# Designing a minibinder for a MarR family transcriptional regulator

The target, a DNA-binding MarR family regulator: MDSAILRDEDLLKLEKQVCFGLAVASRSVISAYKPVLDPLGLTHPQYLVMLALWDLGPISARALSGHLHLDPGTLSPLVKRLETAGLVAKTKNPDDERAVIIQPTEKGAALRAEAVEVPREMMARLALTDKDVLELRGILDRIIAAGSNAPKS

The starting minibinder, 69 residues long: SYDEYSRILREYLRRKINDYARRNGLSRAEADRLAELLYELFYEEGDDDALMAFEQDFEDFVADFLRRQ

Structure prediction before any mutation:
């Protein structure tokens, strides 16, 4: 009666539940960010750009696109809209005029303090505890590692 | 509209769309129209969700976009 060893039909049911769950969860999480990010004036991709800038500080556009795993062409309109909103600024390196550096403005840096509530609000909306998030991160790290052909335990 | 951001996006779109057009038999006119429509969507209308979908799922995004035109 104990399900310590799953039968074949149970394995396919579990596989379907996990496969659909991952796809739906991804869309659901991104969608849930909208109301949480609206008070900050950010779309989800703009939030990811700001997260990177808060962590890395002044950085070249090319290095930023590398960290985000985005083509420079995809990053460009995101940075333009953040610059228009007054959240980021571009500066020239006086010793290398080809190196355009992107960094938060004073307004963009101040927004970080408001953004610390985003993870808390997301956990509340998704009904996730700290323990749930840590377990999920662990599972996601293993999945990501397997996809990159990295050794697994 | 500032030229540097626009120029970078247009070069990216040209590269991706020319490759797509070659593989899928789009005429030059069709490729140019697609590039213009995507530029308007990503830059003028500022649809960040569409932009990210194009980056992440290029083939499926473009195929679906063309069906809706």
């Amino acid at each position: 009666m104990d399900s310590a060893i799953l039968r074949d039909e149970d394995l396919l049911k579990l596989e379907k539940q996990v496969c659909f769950g991952l796809a739906v969860a991804s869309r659901s999480v991104i969608s849930a960010y909208k109301p949480v990010l609206d008070p900050l004036g950010l779309t989800h991709p703009q939030y990811l750009v700001m997260l990177a800038l808060w962590d890395l500080g002044p950085i070249s556009a090319r290095a930023l696109s590398g960290h985000l795993h985005l083509d420079p062409g995809t990053l460009s309109p995101l940075v333009k809209r953040l610059e228009t909103a007054g959240l980021v600024a571009k500066t020239k390196n006086p010793d290398d005029e080809r190196a355009v550096i992107i960094q938060p403005t004073e307004k963009g840096a101040a927004l970080r303090a408001e953004a610390v509530e985003v993870p808390r609000e997301m956990m509340a909306r998704l009904a996730l505890t700290d323990k749930d998030v840590l377990e999920l991160r662990g599972i996601l790290d293993r999945i990501i590692a397997a996809g990159s052909n990295a050794p697994k335990s | 509209s500032y030229d540097e951001y626009s120029r970078i996006l247009r070069e990216y779109l040209r590269r991706k769309i020319n490759d797509y057009a070659r593989r899928n038999g789009l005429s030059r006119a069709e490729a140019d129209r697609l590039a213009e429509l995507l530029y308007e969507l990503f830059y003028e209308e500022g649809d960040d969700d569409a932009l990210m979908a194009f980056e992440q799922d290029f083939e499926d995004f473009v195929a679906d976009f063309l069906r809706r035109q």

The site centres on a target helix running from Pro72 to Glu83, with Leu70 and Asp71 in the loop before it and Thr43, Pro45 and Gln46 nearby. It mixes nonpolar surface with hydroxyl groups and charges, among them Lys34, Lys80, Arg81 and Lys90. The binder meets it with its first three helices.

Every structure and binding outcome here is a computer prediction, not a measurement. Each design makes replacements in the best design so far and is compared with it.

## 1. E55H

Where E55H is made, predicted affinity falls steeply, and no reliable complex is modelled. Glu55, in binder helix 3, lies against the target's Leu70 and Thr74 and hydrogen-bonds to Thr74 and the backbone of Asp71. A carboxylate suits the start of a helix, where backbone amides often lack partners, and a shorter, largely neutral histidine probably cannot substitute.

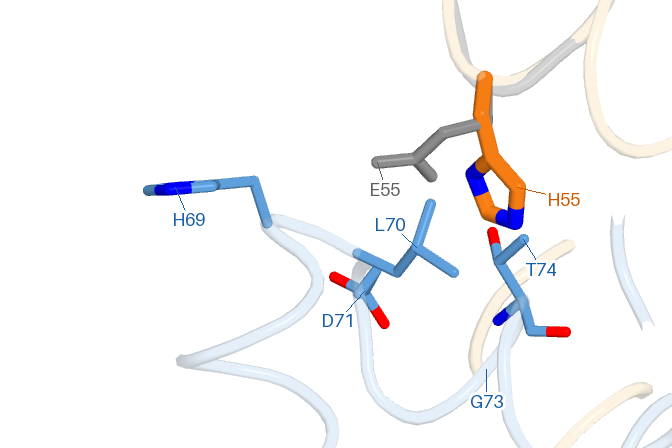
E55H overlaid on the earlier pose near Leu70, Asp71 and Thr74, with the old side chain gray, the new one orange and target residues blue. Dashes in these pictures mark polar contacts in a single prediction; only those that persist from model to model count as bonds in the text.

## 2. F42W

F42W signals a large loss of predicted affinity. Phe42, in binder helix 2, hydrogen-bonds to the target's Arg81 through its backbone, which tryptophan could also do, so the contacts do not explain why the binding pose becomes uncertain. The larger ring may disturb local packing.

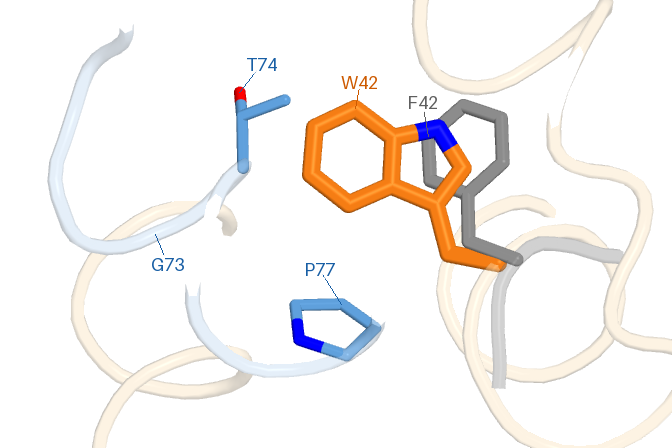
F42W with target residues Gly73, Thr74 and Pro77.

## 3. Y5F+F42Y

For binding to the target, Y5F+F42Y is predicted to be highly detrimental, leaving no dependable pose. Tyr5, in binder helix 1, rests on the target's Ser76, Val79, Lys80, Glu83 and Lys90. Phenylalanine lacks the hydroxyl for its hydrogen bond to Glu83, while the other replacement adds a hydroxyl at binder position 42. Either could be responsible.

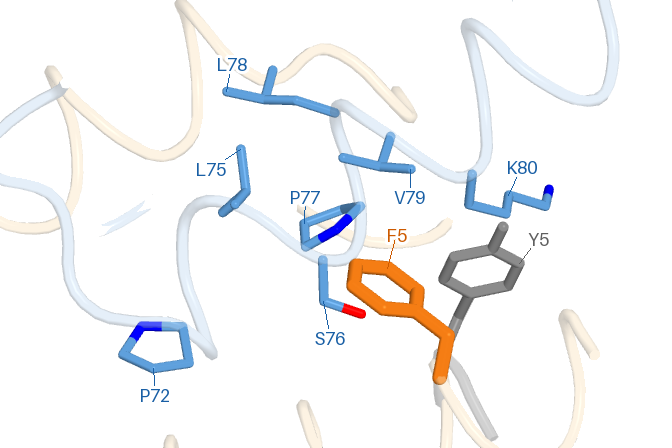
Y5F overlaid on the earlier pose near target Ser76, Val79 and Lys80.

## 4. E55Q

E55Q puts predicted binding far below that of the best design so far, with no credible complex. Glutamine has nearly the shape of glutamate but exchanges a charged oxygen for a hydrogen-bond donor. Together with the histidine result, this suggests that the target's Asp71 backbone and Thr74 favor the carboxylate itself.

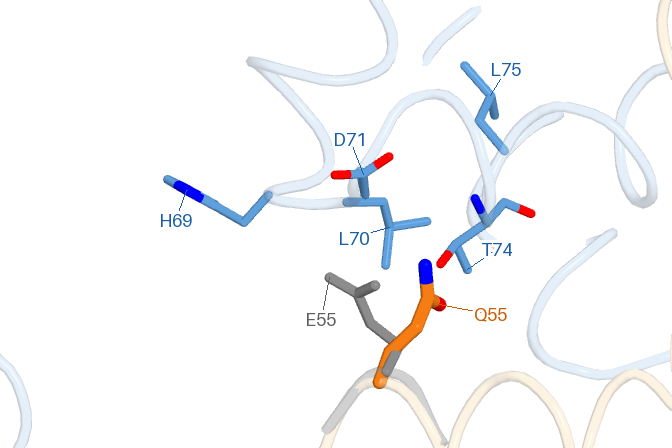
E55Q overlaid on the earlier pose near target Leu70, Asp71 and Thr74.

## 5. I8A

I8A is expected to weaken binding. Ile8, in binder helix 1, sits against the target's Ser76, whereas alanine only grazes Ser76 and Gly73. Such small target residues offer little relief, so the binder probably has to supply the bulk that closes the gap. The starting sequence remains the best design so far.

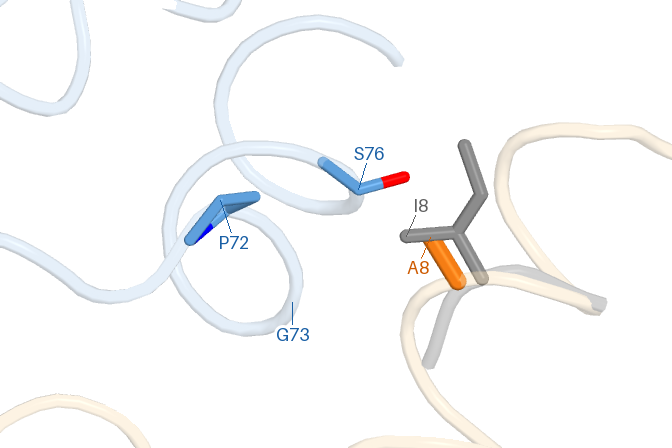
I8A with target residues Pro72, Gly73 and Ser76.

## 6. Y43M+F58H

Where Y43M+F58H is made, predicted affinity climbs. Tyr43, in binder helix 2, leans on the target's Lys80; methionine keeps that contact and adds Pro77. A flexible nonpolar chain plausibly fits well between a proline ring and the aliphatic stem of a lysine.

Binder position 58, in helix 4, makes no lasting target contact as either residue. It could still act through the fold, so the gain belongs to the pair. Both replacements are carried forward.

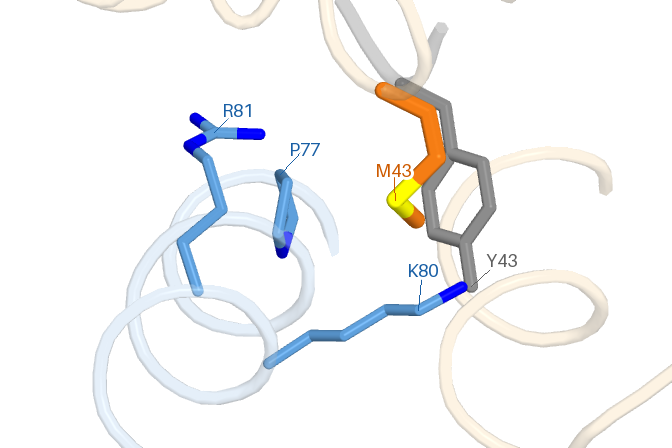
Y43M with target residues Pro77, Lys80 and Arg81.

## 7. Y5N+D48N

Y5N+D48N points to a severe drop in predicted affinity, and the pose cannot be assigned. Asp48, in binder helix 3, forms a salt bridge with the target's Arg81, hydrogen-bonds to Thr43 and lies against Pro45 and Leu78. Asparagine keeps its size but removes its charge. The binder also loses the Tyr5 ring, so the two effects cannot be separated.

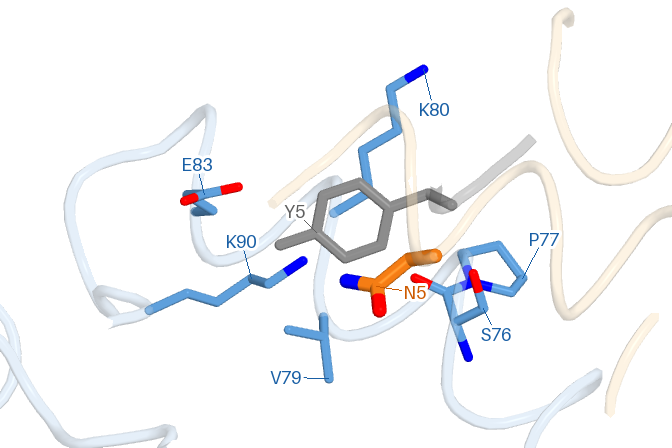
Y5N overlaid on the earlier pose near target Ser76, Lys80, Glu83 and Lys90.

## 8. D48L+L51I

The modelled effect of D48L+L51I on binding is strongly unfavorable, with no settled pose. Leucine at binder position 48 can pair with neither Arg81 nor Thr43 of the target. One helical turn along, the binder's Leu51 nestles against target Thr74, Pro77 and Leu78, where isoleucine, branched nearer the backbone, may fit less well. Either or both may contribute.

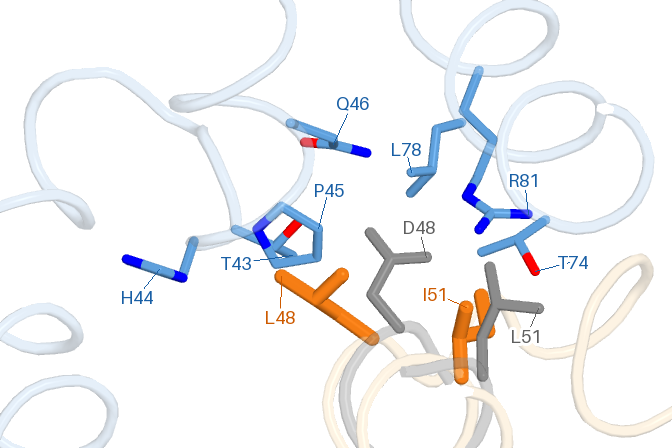
D48L and L51I overlaid on the earlier pose near target Thr43, Pro45, Leu78 and Arg81.

## 9. M43E+L51S

With M43E+L51S, computed binding is far below the best design so far, and the complex is poorly defined. The binder's Met43 and Leu51 both cover the target's Pro77. Glutamate might in principle pair with target Lys80, but it brings charge to a nonpolar contact, and serine is too small to fill the space of leucine. Loss of this nonpolar cover is a likely cause.

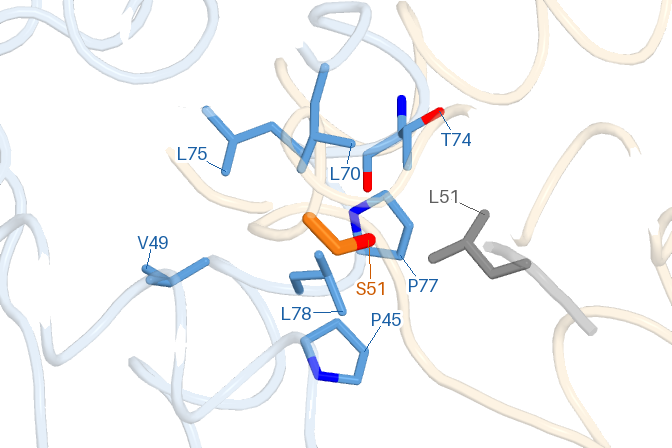
L51S overlaid on the earlier pose near target Thr74, Pro77 and Leu78.

## 10. D3G

The expectation is that D3G greatly weakens binding, and no trustworthy pose emerges. In the best design so far, the binder's Asp3 forms a salt bridge with the target's Lys80. Glycine removes that side chain, and its flexibility may also fray the start of helix 1.

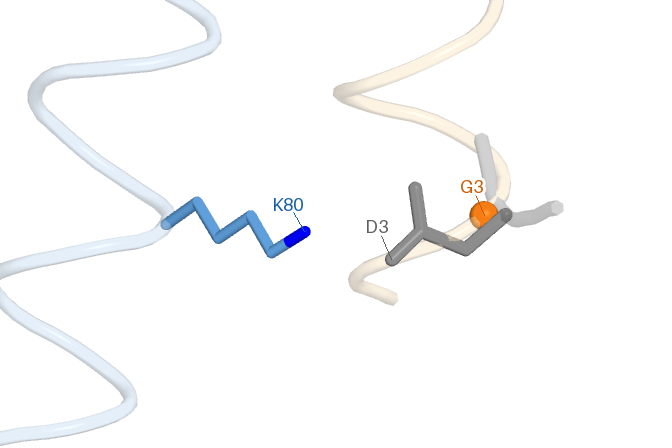
D3G overlaid on the earlier pose near target Lys80.

## 11. L9I+Y12I

Where L9I+Y12I is made, predicted affinity drops sharply and the pose is unresolved. Leu9, in binder helix 1, only brushes the target's Gly73, Ser76 and Pro77. Tyr12, on the same face, covers target Asp71 and Gly73 and hydrogen-bonds to Thr74. Isoleucine offers neither a flat ring nor a polar group, making position 12 the likelier cause, though this is not tested separately.

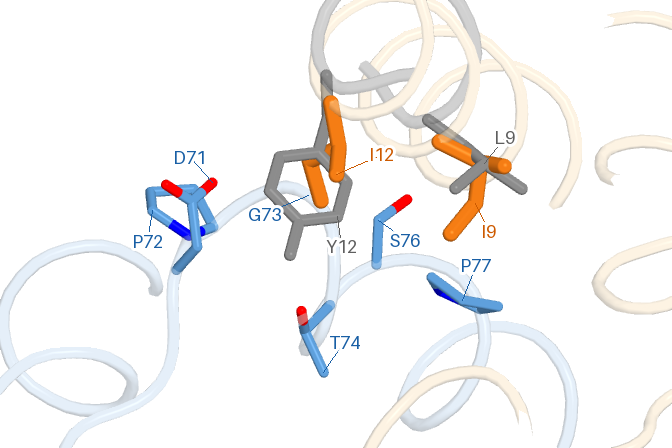
Y12I and L9I overlaid on the earlier pose near target Asp71, Gly73, Thr74 and Pro77.

## 12. E55Q

E55Q, now made alongside the binder's Met43 and His58, again indicates a large loss of predicted affinity, without a reliable complex. The gain from those replacements apparently does not relieve the need for a carboxylate beside the target's Asp71 backbone and Thr74.

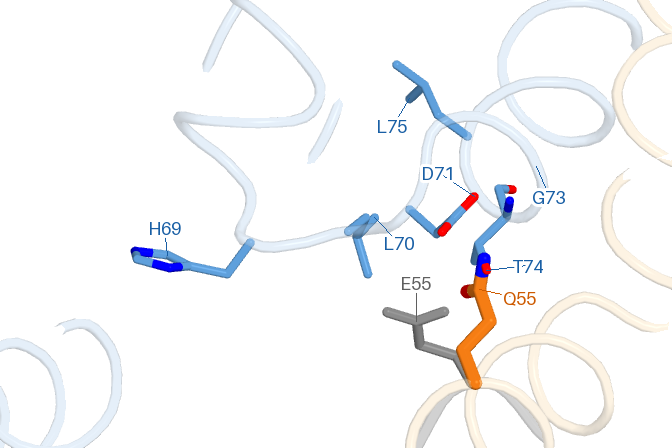
E55Q overlaid on the earlier pose near target Leu70, Asp71 and Thr74.

## 13. Y12W

For binding to the target, Y12W is predicted to be about neutral. Tryptophan still covers the target's Asp71 and Gly73 and also rests on Thr74, while its hydrogen bond goes to Asp71 instead of Thr74. A ring bearing a donor seems to serve in either form.

Other contacts shift. The binder's Lys16 replaces Arg15 as the salt-bridge partner of target Asp71, and binder Glu55 leaves Leu70 and approaches the like charge of Asp71. Binder Tyr2 settles on target Lys80 as the Asp3 salt bridge disappears, which suggests that this bridge alone does not explain D3G. Tyr12 is retained.

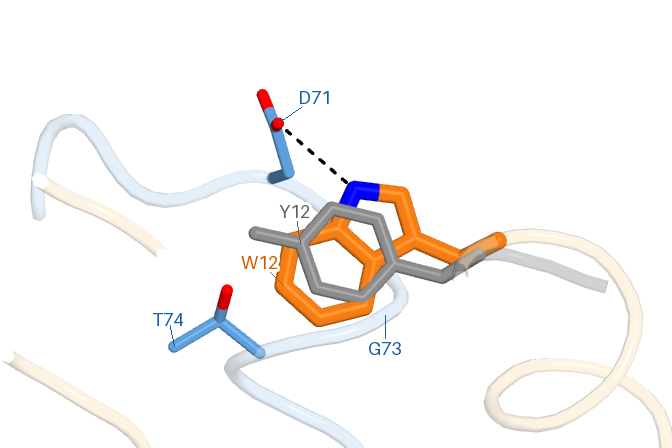
Y12W with target residues Asp71, Gly73 and Thr74.

## 14. L9F+E55Y

L9F+E55Y leaves predicted binding far short of the best design so far, with no convincing pose. Tyrosine is bulky and lacks the carboxylate that binder Glu55 presents to the target's Asp71 backbone and Thr74. The earlier replacements there suggest this could suffice, so little can be inferred about phenylalanine at binder position 9.

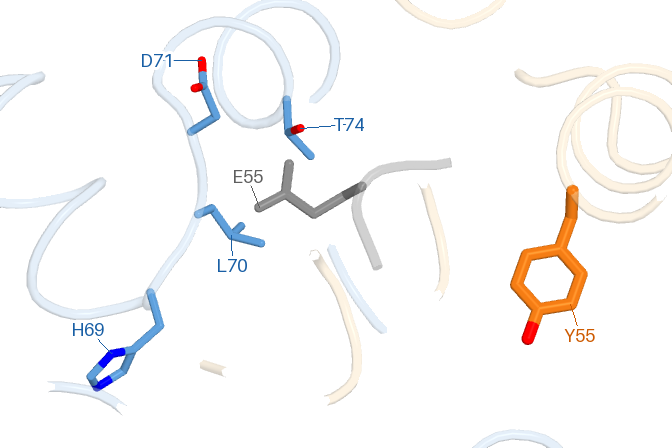
E55Y overlaid on the earlier pose near target Leu70, Asp71 and Thr74.

## 15. Y5F+D49T

Y5F+D49T is expected to weaken binding severely, and the binder cannot be placed with confidence. Phenylalanine again forfeits the hydrogen bond to the target's Glu83. Threonine cannot keep the salt bridge between Asp49, in binder helix 3, and target Lys34. Neither replacement is tested alone.

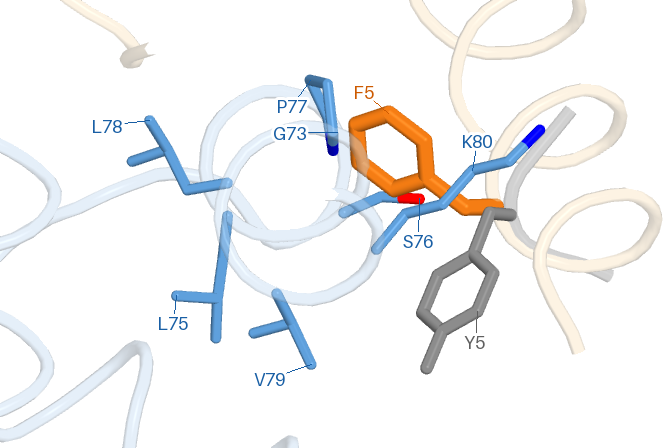
Y5F overlaid on the earlier pose near target Ser76, Val79 and Lys80.

## 16. D48W

Where D48W is made, computed affinity plunges and no dependable complex remains. This design isolates binder position 48. A large neutral ring probably crowds the space among the target's Thr43, Pro45 and Leu78, and it cannot form the salt bridge with Arg81. Loss of that charge is common to the asparagine and leucine variants too.

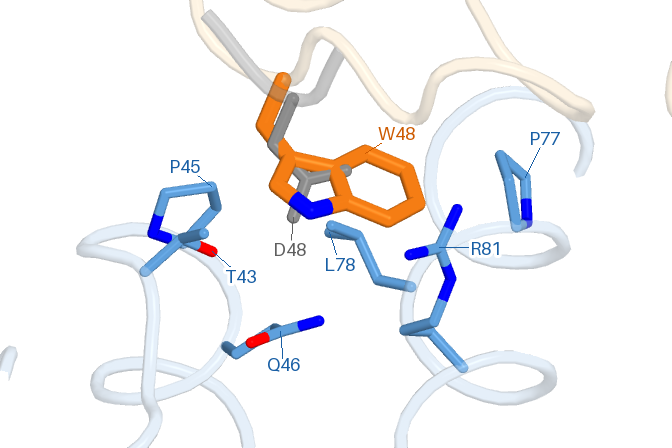
D48W with target residues Thr43, Pro45, Gln46, Leu78 and Arg81.

## 17. L9W+D48T

L9W+D48T signals a major loss of predicted affinity, with the pose in doubt. Threonine is small and polar but, unlike binder Asp48, offers the target's Arg81 no countercharge. Tryptophan at binder position 9 may also be too large for the space near target Gly73, Ser76 and Pro77, so the cause is not isolated.

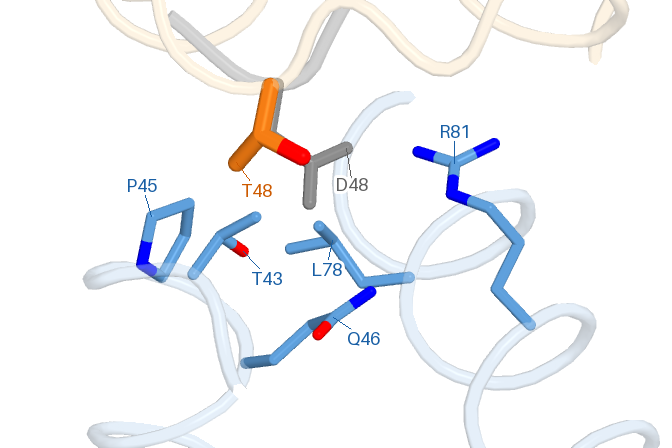
D48T overlaid on the earlier pose near target Thr43, Gln46 and Arg81.

## 18. Y5D

For binding to the target, Y5D is predicted to be beneficial. Like tyrosine, aspartate hydrogen-bonds through its backbone to the target's Ser76 and touches Lys80. It gives up the packing on Val79 and the hydrogen bond to Glu83, but adds a side-chain hydrogen bond to Ser76 and a salt bridge with Lys90.

These gains appear to outweigh the nearby like charge of Glu83. Neither phenylalanine nor asparagine could form that salt bridge, although both appear only in paired replacements. Y5D is carried forward.

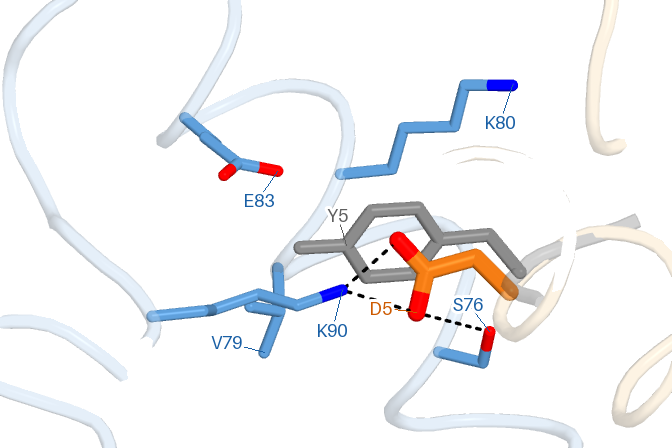
Y5D with target residues Ser76, Val79, Lys80, Glu83 and Lys90.

## 19. D5Y+M43Y

D5Y+M43Y takes predicted binding far below the best design so far. The binder's Tyr5 recovers its former contacts but loses the salt bridge with target Lys90 and the side-chain hydrogen bond to Ser76. Binder Tyr43 touches target Pro77 and Lys80 but lacks the backbone hydrogen bond to Arg81 that Met43 now makes. Only His58 distinguishes this sequence from the start, and alone it does not appear to sustain the gains. Asp5 and Met43 are retained.

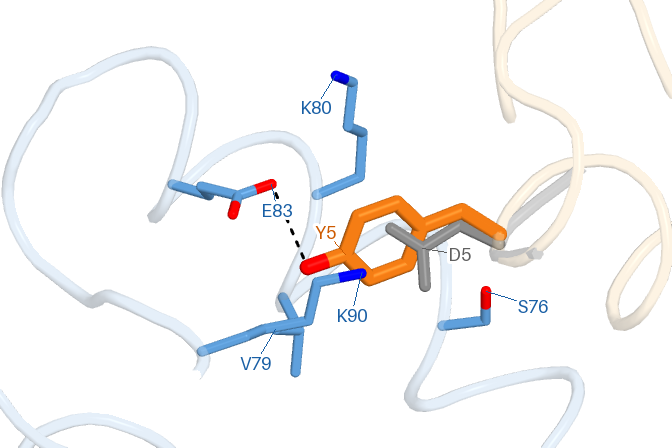
D5Y with target residues Ser76, Val79, Lys80, Glu83 and Lys90.

## What the target asks of a binder

The best design overall is design 18, carrying Y5D+Y43M+F58H. Its interface is confidently modelled, and it is predicted to bind far better than the start.

Its sequence: SYDEDSRILREYLRRKINDYARRNGLSRAEADRLAELLYELFMEEGDDDALMAFEQDHEDFVADFLRRQ

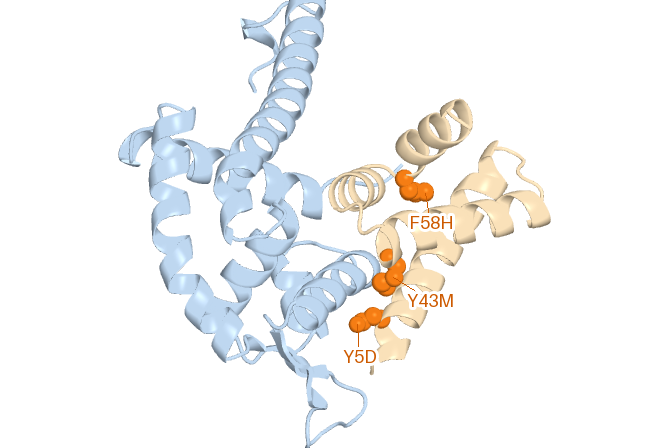
The final complex, with the target pale blue, the binder pale orange and the side chains that differ from the start as orange spheres.

The predictions favor well-placed carboxylates around a nonpolar centre. Binder Asp48 pairs with the target's Arg81 and hydrogen-bonds to Thr43 and Gln46, while binder Glu55 engages the Asp71 backbone and Thr74. Every replacement tried at these two positions comes with a large predicted loss. At binder position 5, aspartate is preferred to tyrosine, reaching target Ser76 and Lys90. Binder Asp49 and Arg15 add salt bridges to target Lys34 and Asp71, though their separate worth is untested.

In the centre, the favored design lays Leu9, Met43, Leu51 and Met52 over the target's Pro45, Leu70, Pro77 and Leu78. Binder position 8 benefits from the bulk of isoleucine against target Ser76, and position 12 accepts either tyrosine or tryptophan over target Gly73.

The predictions argue against removing the charge at binder position 48 or 55, even with a similarly shaped amide, and against enlarging Phe42, trimming Ile8 or placing glycine at position 3. Making the nonpolar centre polar also looks unfavorable, though that evidence comes from a paired replacement.